# Designing a helical binder against an acylphosphatase phosphate loop

The most distinctive feature of this site is an arginine at the start of a helix, flanked by a glycine-rich loop whose backbone is partly exposed. The target is an acylphosphatase from Chloroflexota, possibly a single domain of the protein, and enzymes of this family use that arginine to hold the phosphate of their substrates. The binder is a 65-residue helical miniprotein.

Target: MVIRIPEARLHIRVTGRVQGVGFRSFVAQNAKALDLTGWVRNVGRDQVETVAEGRRENLEKFTQTVRMGPSVSDVREMDKEWEEPLGEFEIFKVRWI

Starting binder: SIGEIIQILRKMLYIPMDIKHDLEQMIESGKITGKEAETARKIIKILKKIINDLENQIKELEAQQ

The two are predicted to dock like this:
Amino acid sequence: MVIRIPEARLHIRVTGRVQGVGFRSFVAQNAKALDLTGWVRNVGRDQVETVAEGRRENLEKFTQTVRMGPSVSDVREMDKEWEEPLGEFEIFKVRWI
Amino acid sequence: SIGEIIQILRKMLYIPMDIKHDLEQMIESGKITGKEAETARKIIKILKKIINDLENQIKELEAQQ
Repeated sequence: MVIRIPEARLHIRVTGRVQGVGFRSFVAQNAKALDLTGWVRNVGRDQVETVAEGRRENLEKFTQTVRMGPSVSDVREMDKEWEEPLGEFEIFKVRWI
Repeated sequence: SIGEIIQILRKMLYIPMDIKHDLEQMIESGKITGKEAETARKIIKILKKIINDLENQIKELEAQQ
């Protein structure tokens, strides 16, 4: 068995019509499909924030997925920051706060 | 196409999942209690069934690709 070690960590914040449109579950399902760990949450009234760890290639795909969002959403701005991977997550979760 | 049908089903899935998460957190945090929490638990049970049924349909369609 090969132990997977997080290669990279990505912190994304999107602003727009991204709440009340299934954005968090969309992000979580896509992150899980890409073998990413981390979390996603609502921030304020018009933002979603996510942190994900995993393979860099998959985090790049994840970025494009988040920028697109579910079809009823409208991502007007996206801020992205690569961070040092910490290996701190076991699963990908939707968070309340 | 089968792919388009899957995309439609995923649209139907994501919003109930987010509603379920919000209701669960409202109960767990104590933001709603008593009769309101009881009603929310009934709604969560309904949402769980809808989500499970949609997930099963998606899995069946994905197996056909």

Around target Arg24 lie the loop Gly20 to Gly22, the helix from Phe23 to Asn30, a second loop with Pro70 and Ser71, and an edge formed by Val94 and Trp96. The binder meets all of this with its first helix. Asp18 sits at the center, with a salt bridge to Arg24 and hydrogen bonds to Ser25 and to the backbone of Phe23, Arg24 and Ser25.

The structures and the outcomes are both computed, not measured: each verdict on binding is a prediction that rests on scoring a modelled interface.

The reference is the best design so far, and it changes only when a variant ranks higher.

## D22I

Binder Asp22, on helix 1, formed a salt bridge with target Arg24 and lay against Trp96. The replacement was isoleucine, similar in bulk but uncharged. The variant ranked lower than the reference, with a predicted decrease in affinity, so Asp22 stayed. Ile22 could not be placed reliably in the model. The likely reason is the lost negative charge, since isoleucine cannot pair with an arginine.

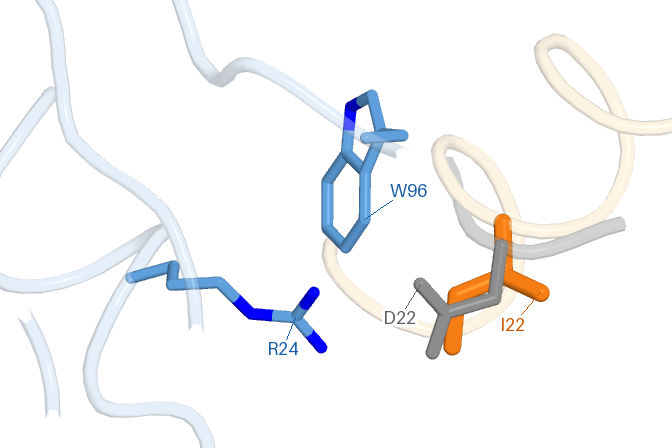
D22I, with the old side chain in gray, the new one in orange, and target Arg24 and Trp96 in blue. In every panel, a dashed line is a polar contact in that particular model; only those that persist from model to model count as bonds in the text.

## K11F and Y14V

Two contact residues of helix 1 changed together. Lys11 hydrogen-bonded to target Ser71, while Tyr14 covered Gly22, Ser25, Phe26 and Gln29. Predicted affinity decreased, and the reference was kept. Neither new side chain had a dependable position. Phenylalanine cannot hydrogen-bond to Ser71 through its side chain, and valine is much smaller than tyrosine. Either loss could explain the result, and the pair does not separate them.

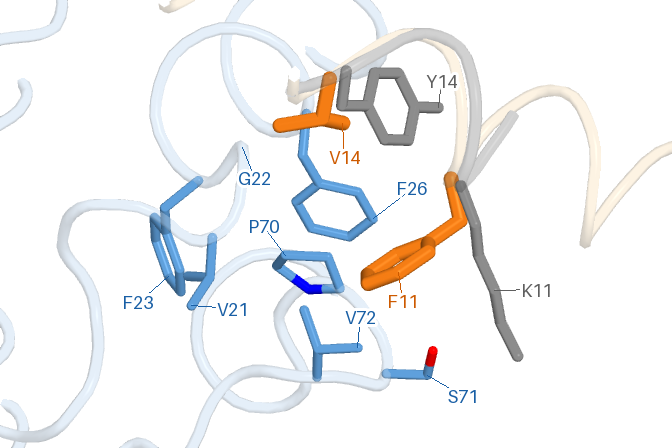
K11F and Y14V laid onto the earlier design's pose, near target Phe26, Pro70 and Ser71.

## L13D and Q25I

Leu13 sat at the rim of the interface, with only marginal contact to target Gln29. Gln25, further along helix 1, rested on Trp96. The variant carrying both replacements ranked lower, and the reference did not change. The model settled on no clear position for Asp13 or Ile25. The contacts do not show which replacement did the harm, or why.

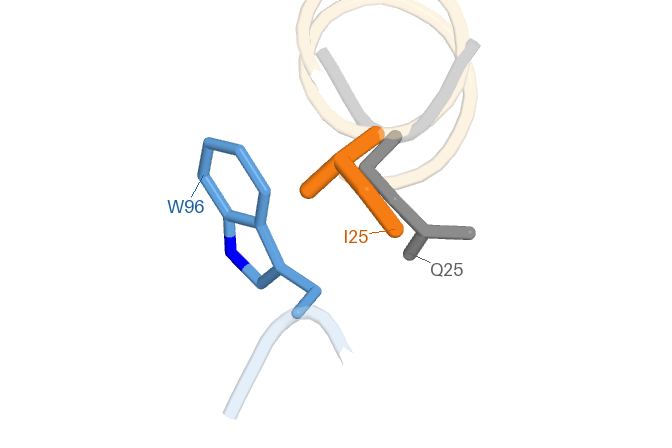
Q25I laid onto the earlier design's pose, beside target Trp96.

## K11Q

Position 11 again, this time alone: Lys11, with its hydrogen bond and packing at target Ser71, became glutamine. Predicted affinity increased, and K11Q became the new reference. Gln11 hydrogen-bonded to both the side chain and the backbone of Ser71, and it also lay against Pro70. The second hydrogen bond probably helped, as a neutral, polar amide is well suited to a serine and its backbone.

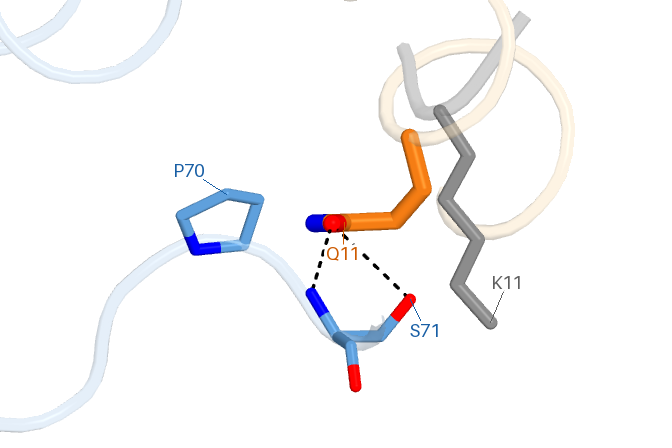
K11Q at target Pro70 and Ser71.

## L13R

Leu13 had no steady contact with the target in this reference. The replacement was arginine, which is longer and positively charged. The variant ranked level with the reference, which was therefore retained. Arg13 did gain a hydrogen bond to target Gln29. One plausible reading is that a polar contact at the rim, where water competes for the same groups, adds little.

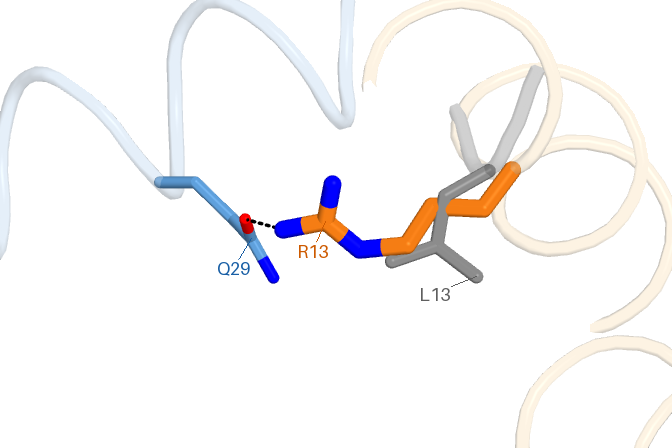
L13R, reaching target Gln29.

## Y14M, H21N and D22Y

Three helix 1 residues changed at once. Tyr14 packed on target Gly22, Ser25, Phe26 and Gln29; His21 touched Val94; Asp22 paired with Arg24 and lay against Trp96. Predicted affinity decreased by a large margin, so none of the three was carried forward. No new side chain had a reliable placement. The variant gave up an aromatic ring at 14 and a negative charge at 22, either of which may have mattered, but the three effects cannot be told apart.

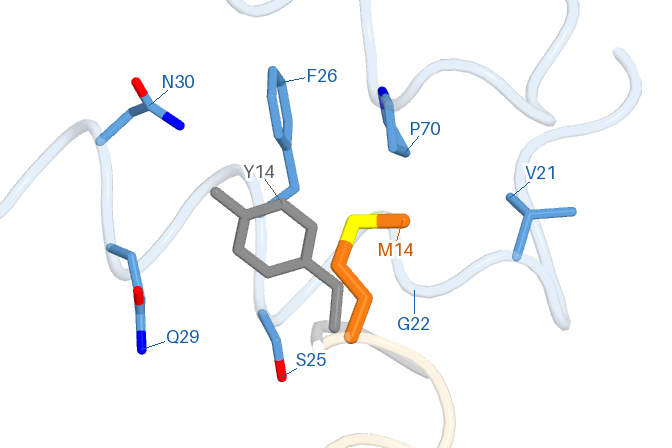
Y14M laid onto the earlier design's pose, near target Gly22, Phe26 and Gln29.

## I15T

Ile15 pointed at target Val21, in the glycine-rich loop. Threonine is also branched, but it is smaller and carries a hydroxyl group. This single replacement ranked far lower, and Ile15 remained in the reference. Thr15 had no confident position. The probable cause is a loss of greasy surface against Val21, in a spot where a hydroxyl group found no evident partner.

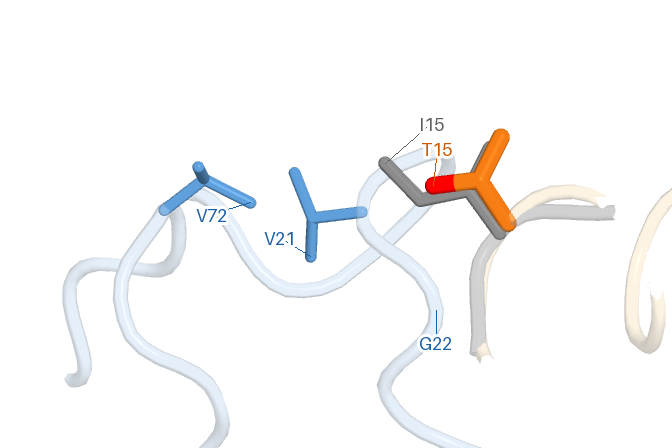
I15T laid onto the earlier design's pose, beside target Val21 and Gly22.

## D18N

Asp18 was the central polar residue, with a salt bridge to target Arg24, hydrogen bonds to Ser25 and to the backbone of Phe23, Arg24 and Ser25, and packing on Gly22. Asparagine has nearly the same shape without the charge. The predicted loss of affinity was large, and the reference kept Asp18. The model could not fix Asn18 in place with any confidence. Because size barely changed, the missing negative charge is the likeliest explanation.

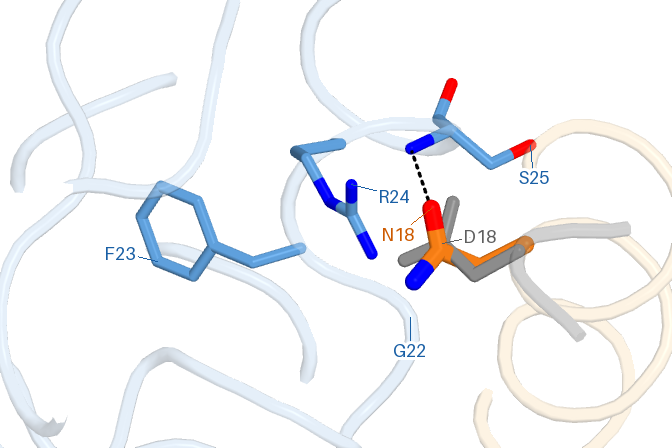
D18N at target Gly22, Phe23, Arg24 and Ser25.

## H21A and Q25W

Two neighbors on the same side of helix 1 changed together. His21 packed on target Val94, and Gln25 on Trp96. The variant ranked higher, and both replacements entered the reference. Ala21 and Trp25 now both lay against Trp96, and Asp22 gained a hydrogen bond to that same residue, while Gln11 lost its contact with Pro70. A large aromatic side chain meeting the target's tryptophan is a reasonable explanation, though the pair was never split.

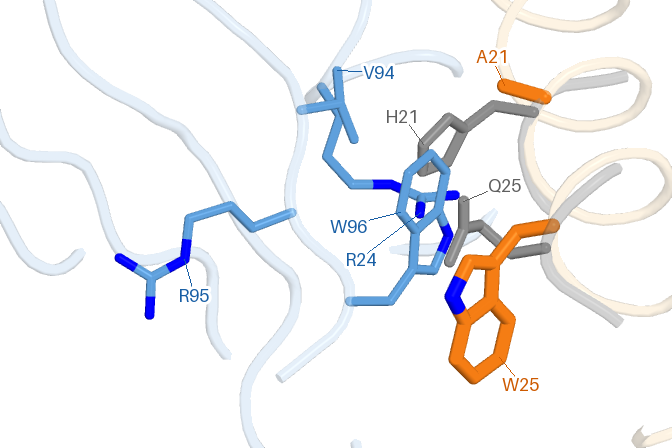
H21A and Q25W, near target Val94 and Trp96.

## L13R with Ala21 and Trp25 in place

The same replacement was repeated on the updated reference, where Leu13 still had no steady contact. Predicted affinity was essentially unchanged, and Leu13 stayed. Arg13 again hydrogen-bonded to target Gln29. As before, the new bond brought no visible gain, perhaps because it forms at the exposed rim.

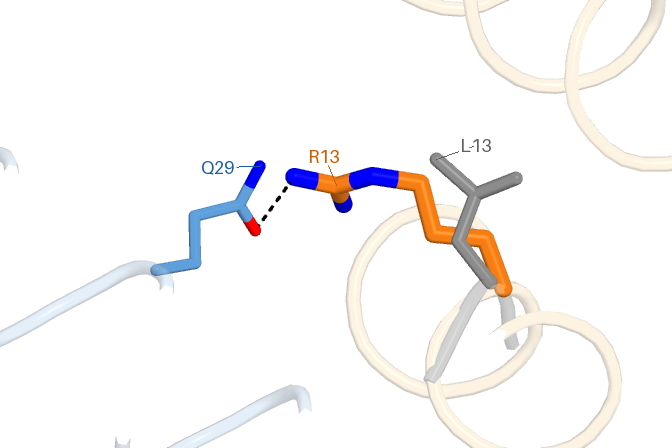
L13R on the updated reference, with target Gln29.

## M17F, A21D and D22A

In this trio from helix 1, Met17 packed on target Ser25, Ala21 lay against Trp96, and Asp22 held both its salt bridge to Arg24 and its hydrogen bond to Trp96. The variant ranked far lower, and the reference stood. All three new side chains lacked a dependable pose. Alanine at 22 can make neither of aspartate's polar contacts, which probably contributed, but the share due to Phe17 or Asp21 is unknown.

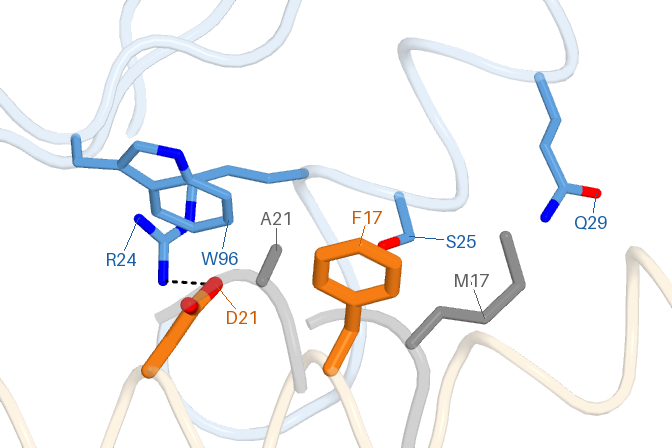
M17F and A21D, near target Ser25, Gln29 and Trp96.

## Q11L

Gln11 hydrogen-bonded to the backbone of target Ser71 and packed on that residue. Leucine is of similar size but has no polar group. Predicted affinity decreased sharply, and the reference kept its glutamine. Leu11 moved its contact to Pro70 and made none with Ser71. The likely cost is the lost hydrogen bonding, which greasy contact with a proline did not repay.

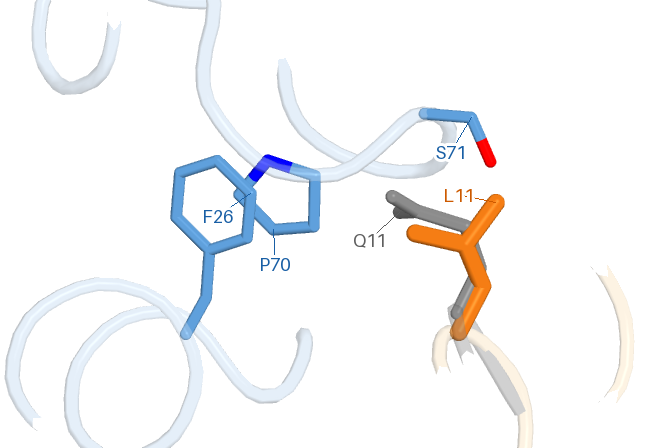
Q11L at target Pro70 and Ser71.

## D18S

Asp18 returned to the test, still bound to target Arg24 by a salt bridge and to the Phe23 to Ser25 stretch by hydrogen bonds. Serine is shorter and neutral. This variant, too, ranked far lower than the reference, which was left as it was. Ser18 had no trustworthy position. Serine lacks the charge, as asparagine did, so the same inference fits both: this site needs a negative group facing Arg24.

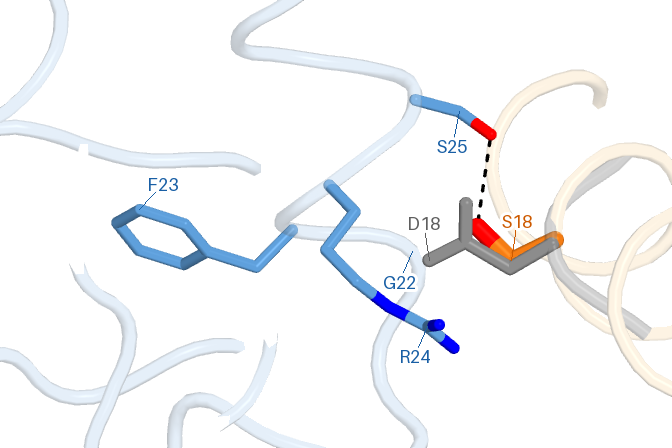
D18S at target Phe23, Arg24 and Ser25.

## I15L

Ile15 packed on target Val21. Leucine has the same number of carbons, branched one position further out. The variant ranked higher, and Leu15 joined the reference. The new side chain touched Gly20 and Gly22 as well as Val21. That broader greasy contact along the loop is the probable source of the gain.

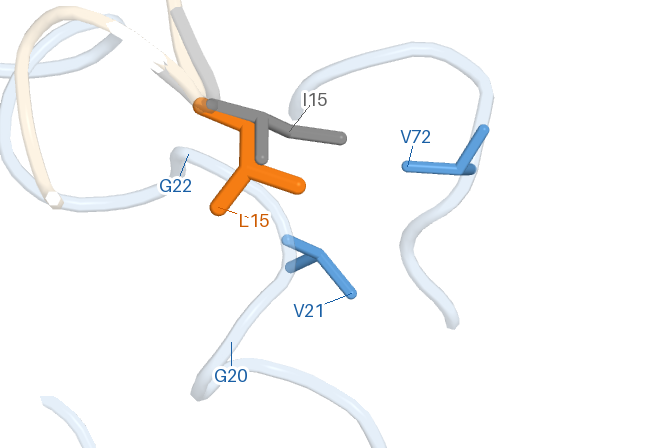
I15L along target Gly20, Val21 and Gly22.

## L13R, A21L and K35E

Leu13 had no steady contact, Ala21 lay against target Trp96, and Lys35, on helix 2, did not touch the target. All three changed together. Predicted affinity increased, and the whole set was carried forward. Arg13 hydrogen-bonded to Gln29, Leu21 reached both Val94 and Trp96, and Glu35 still made no contact; Met17 lost its touch on Gln29. L13R had been neutral alone on earlier references, so the larger greasy side chain at 21 is the likelier contributor, but K35E was never isolated.

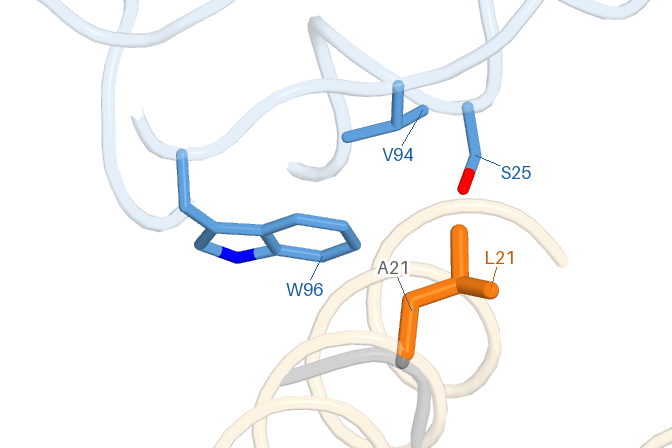
A21L, beside target Val94 and Trp96.

## L15M, L21A and W25Q

Leu15 packed on target Gly20 and Val21, Leu21 on Val94 and Trp96, and Trp25 on Trp96. The variant replaced all three. It ranked far lower, leaving the reference intact. Met15 kept only Val21, Ala21 kept only Trp96, and Gln25 still touched Trp96, while Asp18 gained packing on Ser25. The overall reduction in greasy contact probably explains the drop, with no way to divide it among the three.

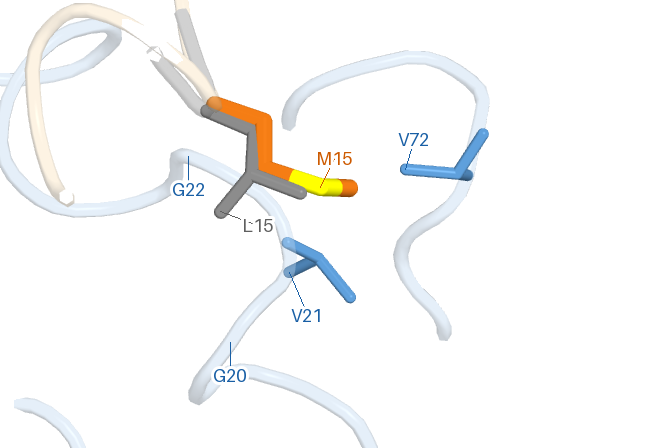
L15M, near target Gly20, Val21 and Gly22.

## Q11Y

Gln11 made hydrogen bonds to both the side chain and the backbone of target Ser71. Tyrosine is larger and aromatic, though it retains a hydroxyl group. Predicted affinity decreased by a wide margin, and Gln11 was kept. Tyr11 packed on Phe26, Pro70 and Ser71, and Met17 regained Gln29, but no hydrogen bond to Ser71 remained. As with leucine, more packing apparently did not make up for that loss.

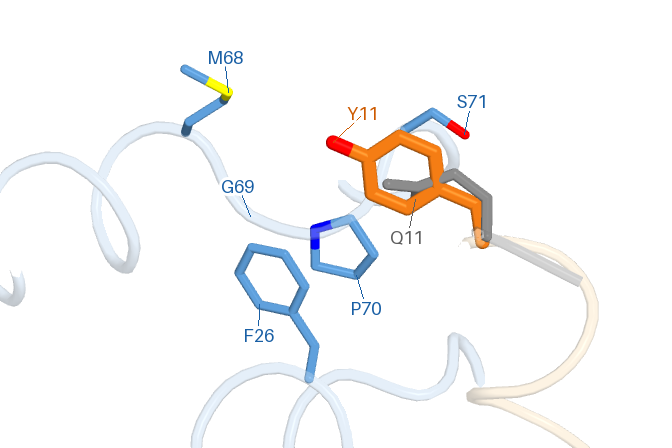
Q11Y at target Phe26, Pro70 and Ser71.

## The best design

The best design is the reference that came out of the L13R, A21L and K35E variant. Relative to the start it carries K11Q, L13R, I15L, H21L, Q25W and K35E, and its predicted affinity is far higher.

Final binder: SIGEIIQILRQMRYLPMDIKLDLEWMIESGKITGEEAETARKIIKILKKIINDLENQIKELEAQQ

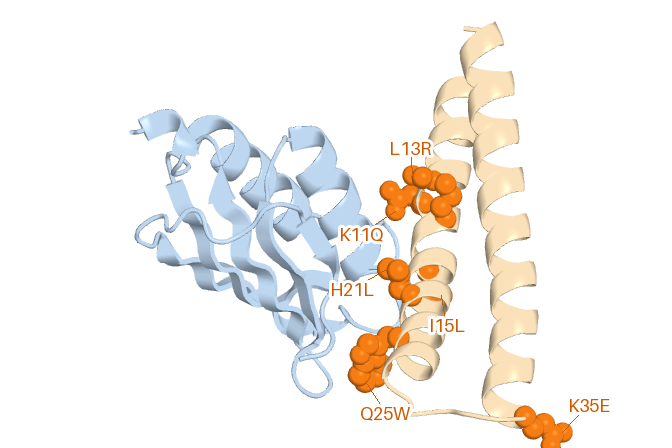
The whole final complex, with the target in pale blue, the binder in pale orange, and the side chains that differ from the start as orange spheres.

## What this target wants from a binder

The predictions favor one helix that presents a negative charge at its center and greasy groups on either side. Position 18 is the clearest case: it should be aspartate, facing target Arg24 and the backbone beside it, since neutral asparagine and serine each cost a great deal. Position 22 also favors aspartate. Isoleucine alone ranked lower there, and tyrosine and alanine appeared only in variants that fell for possibly several reasons.

Position 11 needs a polar side chain that can hydrogen-bond to Ser71. Glutamine ranked above lysine, while leucine and tyrosine packed well enough but lost those bonds. Position 15 calls for a purely greasy side chain against the Gly20 to Gly22 loop, with leucine above isoleucine and threonine far below; methionine is doubtful, having been seen only in a group.

Near Val94 and Trp96, leucine at 21 and tryptophan at 25 are favored, though neither was tested alone. Tyr14 is best left in place, with the caution that its replacements always came with others. Position 13 is tolerant: arginine gained a hydrogen bond there, but no predicted advantage by itself.

What to avoid, above all, is neutralizing the aspartate that faces Arg24, or trading the hydrogen bonds at Ser71 for extra packing.